Nanobody mutations against the carrier domain of gramicidin S synthase 1

The target was the carrier domain of gramicidin S synthase 1 from Brevibacillus brevis.

Target sequence: APRNEIEETLVTIWQDVLGIEKIGIKDNFYALGGDSIKAIQVAARLHSYQLKLETKDLLKYPTIDQLVHYIKDSK

Starting nanobody, numbered sequentially like the target: QVQLQESGGGLVQAGGSLRLSCTASGRTDSILLMGWFRQAPGKEREFVATVYWDNGMTDYADSVKGRFTISRDNAKNTVYLQMNSLKPEDTAVYYCAAFVGLRGRYSNAEIYWGQGTQVTVSS

Computed backbone of the complex, before any changes:
Amino acid sequence: APRNEIEETLVTIWQDVLGIEKIGIKDNFYALGGDSIKAIQVAARLHSYQLKLETKDLLKYPTIDQLVHYIKDSK
Amino acid sequence: QVQLQESGGGLVQAGGSLRLSCTASGRTDSILLMGWFRQAPGKEREFVATVYWDNGMTDYADSVKGRFTISRDNAKNTVYLQMNSLKPEDTAVYYCAAFVGLRGRYSNAEIYWGQGTQVTVSS
Repeated sequence: APRNEIEETLVTIWQDVLGIEKIGIKDNFYALGGDSIKAIQVAARLHSYQLKLETKDLLKYPTIDQLVHYIKDSK
Repeated sequence: QVQLQESGGGLVQAGGSLRLSCTASGRTDSILLMGWFRQAPGKEREFVATVYWDNGMTDYADSVKGRFTISRDNAKNTVYLQMNSLKPEDTAVYYCAAFVGLRGRYSNAEIYWGQGTQVTVSS
């Protein structure tokens, strides 16, 4: 399903950007060591999938499951 | 390798304007986006604005939205930051950044930084 594909993509992106193998969809990006620079790297990776994300969006929706809902709702 | 050269900083009165420039040289064909960060004394470096190299899409920190405009000139490998309605709290060293992708898999972008340019806004 589209939701599962976006979720899987975000897990992979977060693993790469954060350098962490185990990522839960309810884990907080900033609690895992995220910062504004890493948020831009996430946004840049999503940009290649033609998904728009502003850095402030990750502050509002810092977990994968929240971000998936936001991305789907903003389409 | 990418080298970044900033220019345009200086001293300006509150309400005034400045335009920063940053030119990239070296291995520039892999630039994904460029942007600006700033760091005031005693504070962490903070995001200001970015622009994507492929389509010109921009992103701004809330504190500068409506006052600052980022733009690009791909032919000159240059990014600009037009800063209007400047406030004393905009005082900081402004750093240009280039996020460069490696060929192949989506490894983390390498980040290149300029040496910074001082912007001082007096009341």

Nothing was measured at the bench; all structures and effects on binding were a model's predictions.

Trial 1. We began with D54->T in the binder's CDR2, where the aspartate hydrogen-bonded to target H47 and packed against it. Computed binding went down sharply, and the starting design remained the parent sequence. The model could not place the variant reliably. Threonine, shorter and uncharged, was probably a poor partner for the histidine.

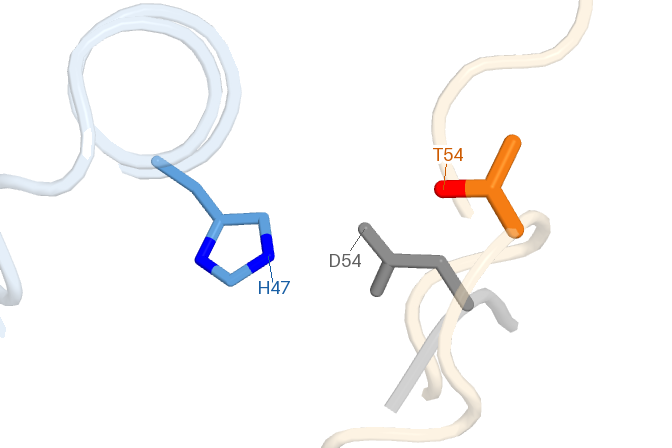
D54->T beside target H47, with the old side chain in gray, the new one in orange and target residues in blue. The close-ups each come from a single predicted structure, whose polar contacts are dashed; only those that persist from model to model count as bonds in the text.

Trial 2. Next door came N55->W, replacing an asparagine that only grazed target H47. The mutation was predicted to be very harmful and was dropped. No dependable binding arrangement emerged, perhaps because the bulky indole did not fit beside the histidine.

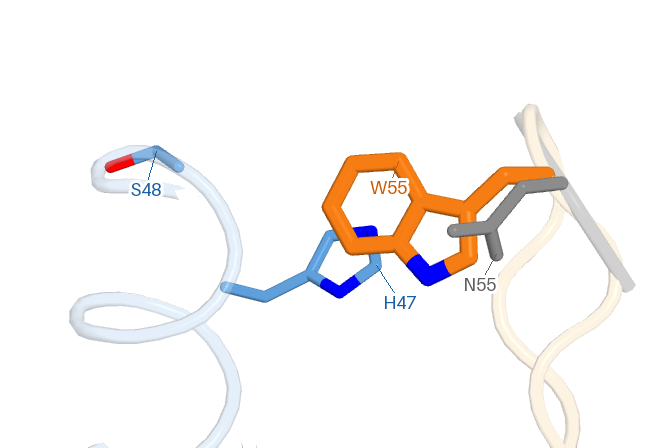
N55->W laid onto the earlier design's pose, with target H47 and S48.

Trial 3. In CDR3, I111->R changed a residue that rested against target Q41. By the model, this variant was less likely to bind, so isoleucine stayed. The complex was too uncertain to read contacts from, though a positive charge near target K38 may have been unwelcome.

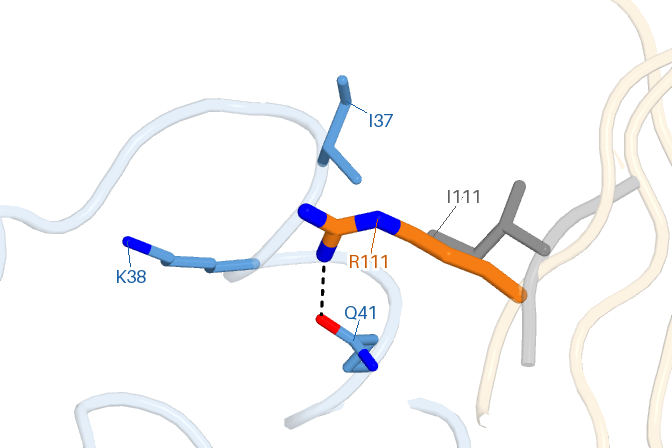
I111->R with target I37, K38 and Q41.

Trial 4. D59->G removed a CDR2 side chain that hydrogen-bonded to the backbone and side chain of target T55, while lying against the similarly charged target E54. This was computed to be unfavorable and was not kept. Glycine made no lasting contact, although binder L33 now touched target A44. The bonds to T55 seemed to outweigh any repulsion.

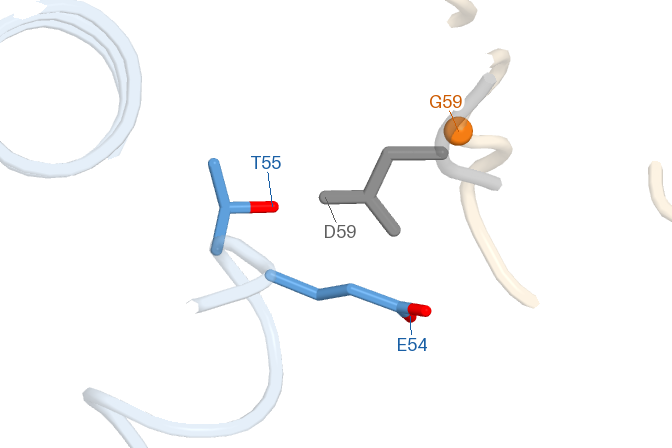
D59->G with target E54 and T55.

Trial 5. Y52->R replaced a CDR2 tyrosine that lay against target A44 and H47 and hydrogen-bonded to the backbone of A43 and A44. Computed binding fell, and the parent sequence stood. The model found no convincing placement. A flexible, charged arginine presumably could not stand in for a flat ring with a hydroxyl at its tip.

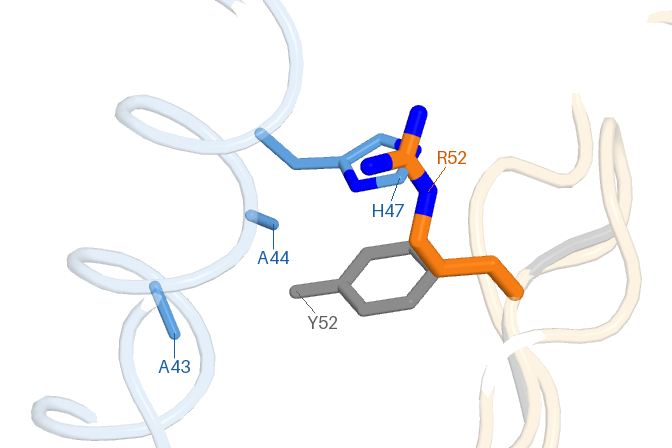
Y52->R laid onto the earlier design's pose, with target A43, A44 and H47.

Trial 6. N55->D returned to the asparagine that brushed target H47. The mutation was predicted to be helpful, and this variant became the parent sequence. The aspartate hydrogen-bonded to H47 and formed a salt bridge with target K52, while binder M57 took over from D54 in packing on H47. Adding negative charge with little change in shape probably suited this basic patch.

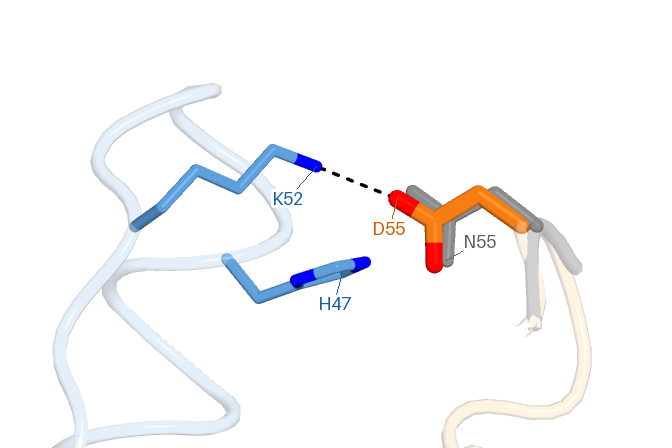
N55->D with target H47 and K52.

Trial 7. D59->R reversed the charge of the aspartate that bonded to target T55 beside target E54. The variant was less likely to bind, by the model, and was set aside. Arginine packed against E54, but the bonds to T55 vanished, as did binder Y52's bond to the target A44 backbone. Opposite charge apparently could not make up for them.

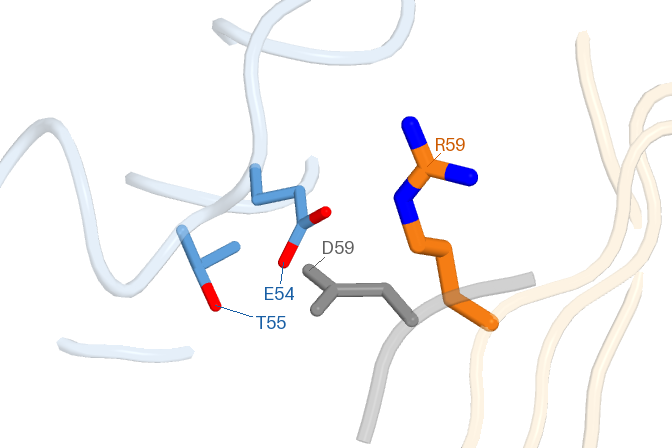
D59->R with target E54 and T55.

Trial 8. D59->G was tried on the current parent sequence, again taking away the side chain that met target E54 and T55. Computed binding dropped steeply, and D59 stayed. Glycine had no stable partner, and new packing of binder I111 on target I37 and Q41 did not compensate. Every replacement of D59 had given up the bonds to T55, making their loss the likely cause.

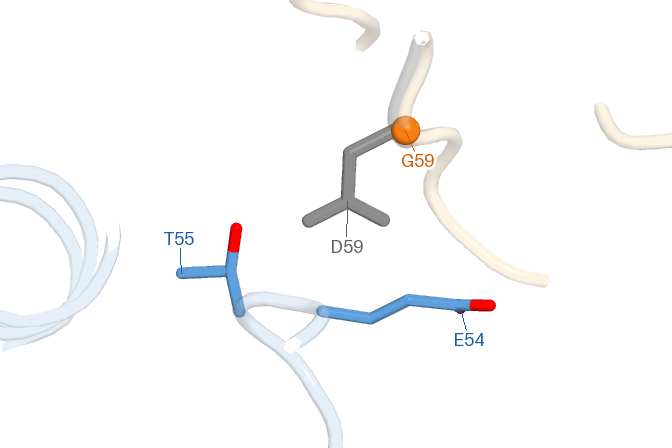
D59->G with target E54 and T55.

Trial 9. R103->K exchanged basic residues at a CDR3 position with no persistent target contact. It was computed to be favorable and joined N55->D in the parent sequence. Lysine made no steady contact either, though binder N108 gained packing on target D16. The contacts did not really explain the improvement.

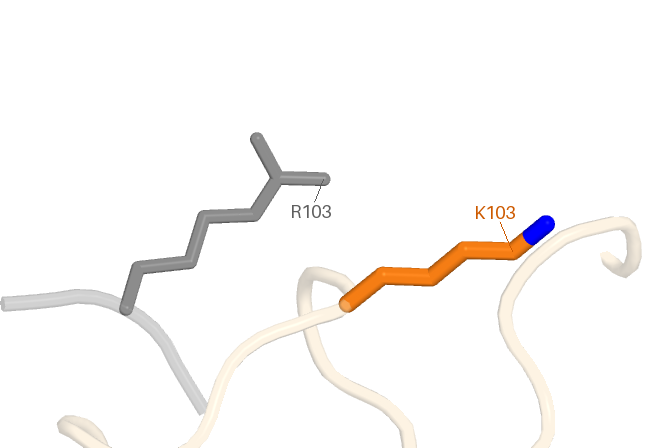
R103->K with the old binder laid onto the new pose and no target residue near enough to draw.

Trial 10. F99->T changed a CDR3 ring that packed on target I40 and Q41. The model predicted it to be very harmful, and it was discarded. Threonine kept only Q41, and the binder shifted. Despite some new packing elsewhere, binder Y52 lost its bond to target A44, and binder R105 let go of target R45 and Y49. The large hydrophobic ring probably helped seat the whole interface.

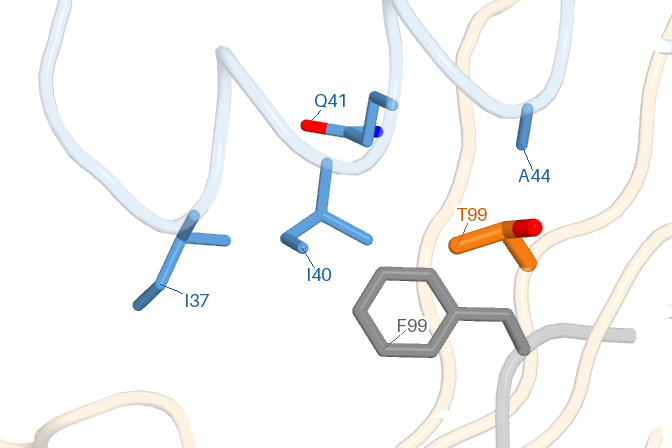
F99->T with target I37, I40, Q41 and A44.

Trial 11. D55->N restored the original residue in place of the aspartate that engaged target H47 and K52. By the model, the result was much less likely to bind, so D55 remained. Asparagine hardly reached H47 and made no salt bridge. Since the side chains were so alike in size, this pointed again to the charge.

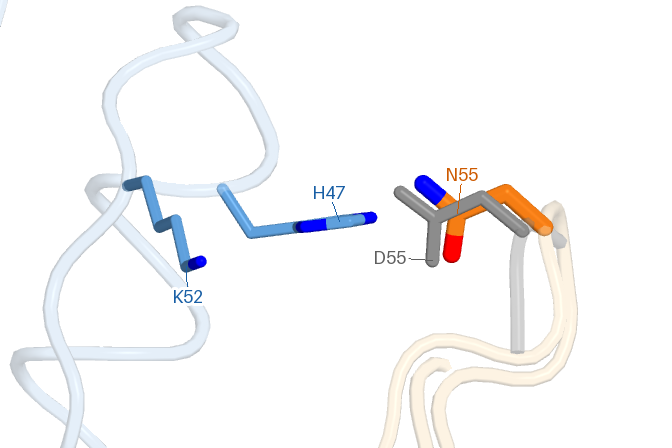
D55->N with target H47 and K52.

Trial 12. N108->V altered a CDR3 residue that packed on target D16 and V17 and hydrogen-bonded to the D16 backbone and to target R45. The mutation was predicted to be harmless but no improvement, and the parent sequence was unchanged. Valine lost the hydrogen bonds yet packed on D16, V17 and target Q41, perhaps a roughly even trade.

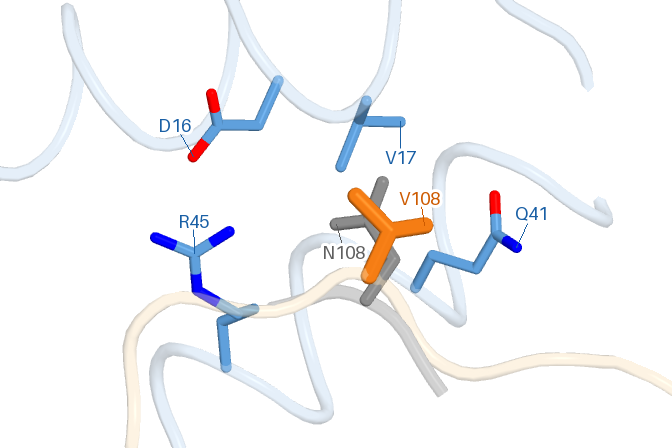
N108->V with target D16, V17, Q41 and R45.

Trial 13. I111->K revisited the isoleucine that, in this parent sequence, only lightly touched target I37 and Q41. It was computed to be strongly unfavorable and was rejected. Lysine packed on I37, but binder N108 lost target D16 and binder R105 lost target Y49. As with arginine, a long positive side chain seemed ill suited here, possibly because it disturbed the loop.

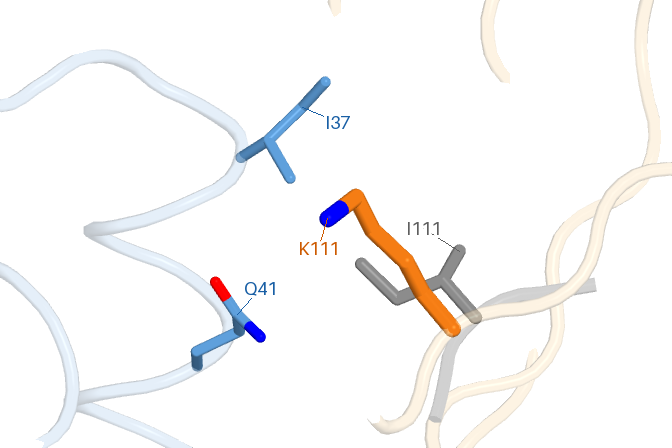
I111->K with target I37 and Q41.

Trial 14. A109->L enlarged a CDR3 residue whose backbone hydrogen-bonded to target Q41. Computed binding stayed about level, and alanine was retained. Leucine kept that bond, as one might expect of a main-chain contact. Elsewhere, binder R105 gained a backbone bond to target Y49, while binder D55 lost its bond to target H47.

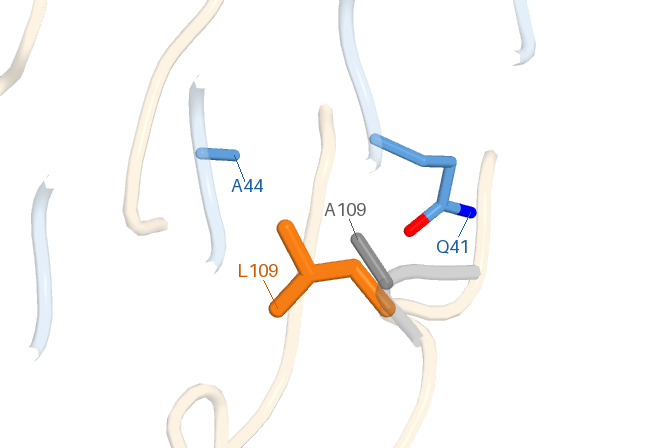
A109->L with target Q41 and A44.

Trial 15. D54->E lengthened the CDR2 aspartate that hydrogen-bonded to target H47. The variant was far less likely to bind, by the model, and went no further. Glutamate held no steady contact, and binder R105 and N108 lost their bonds to target R45. Taken with the threonine result, this suggested that the position needed aspartate's particular geometry, and that charge alone was not enough.

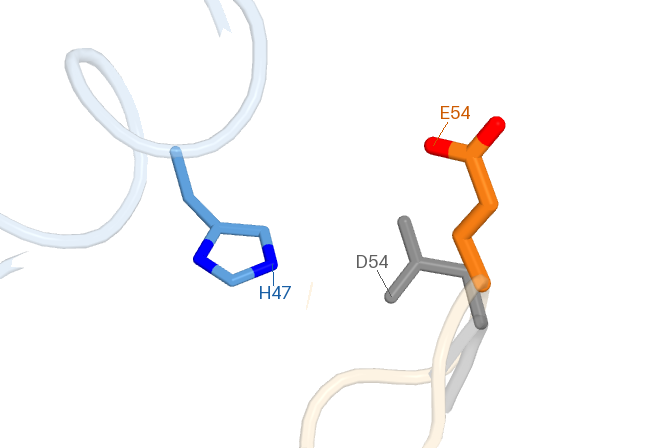
D54->E with target H47.

Trial 16. M57->F replaced a CDR2 methionine lying against target H47 and K52. Computed binding went up, and the mutation entered the parent sequence. The ring packed on K52 and target E54, and binder L33 gained contact with target I40. A broad, rigid face may have covered the carbon portions of those charged side chains better.

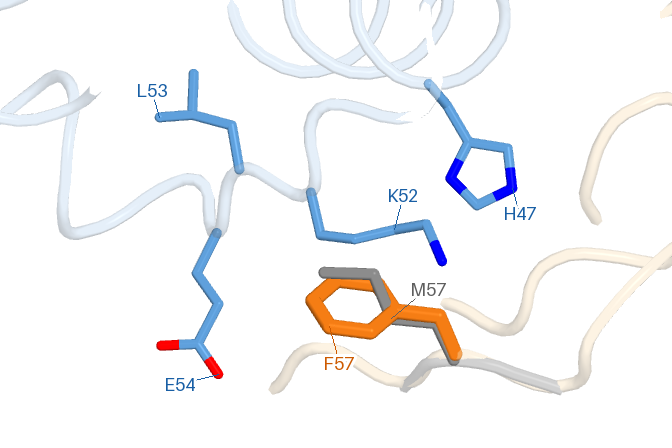
M57->F with target H47, K52, L53 and E54.

Trial 17. F99->T was tested with F57 present, again removing the ring from target I40 and Q41. It was predicted to be severely harmful, so F99 stayed. Threonine merely skimmed target A44. Binder Y106 picked up target Q15 and D16, but binder R105 lost target R45, S48 and Y49, again suggesting that the ring helped position CDR3.

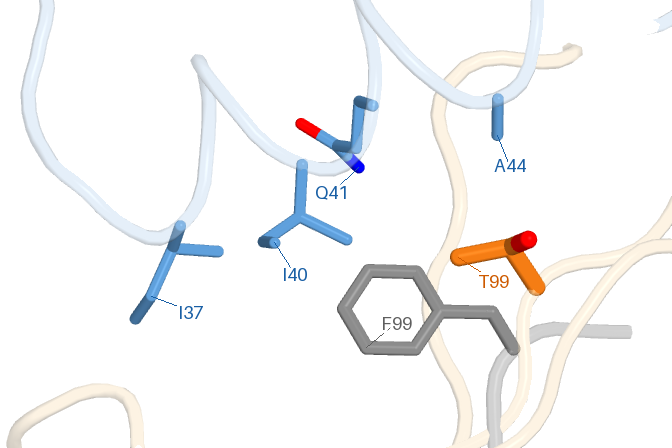
F99->T with target I37, I40, Q41 and A44.

The best design was the one from trial 16, carrying N55->D + M57->F + R103->K. By the model it was much more likely to bind than the starting nanobody, and its interface was predicted with confidence.

Final sequence: QVQLQESGGGLVQAGGSLRLSCTASGRTDSILLMGWFRQAPGKEREFVATVYWDDGFTDYADSVKGRFTISRDNAKNTVYLQMNSLKPEDTAVYYCAAFVGLKGRYSNAEIYWGQGTQVTVSS

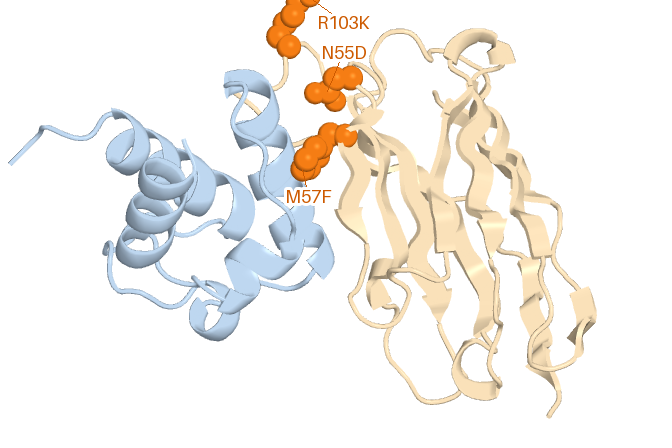
The final complex, with the target pale blue, the binder pale orange and side chains that differ from the start as orange spheres.

So what did this target want? The predictions favored hydrophobic cover for target I37 and I40, supplied by binder F99 along with L33, F37, F47 and W113, which were never varied. In CDR2, they favored tyrosine at 52 against target A43, A44 and H47, aspartates at 54 and 55 for target H47 and K52, phenylalanine at 57 over target K52 and E54, and aspartate at 59 for target T55.

In CDR3, the untested R105 held target R45, S48 and Y49. Position 108 tolerated valine, 109 tolerated leucine, and lysine was preferred at 103 for unclear reasons. The predictions argued against shrinking F99 to threonine, changing the reach of D54, putting a neutral or bulky residue at 55, and placing positive charge at binder positions 52, 59 or 111.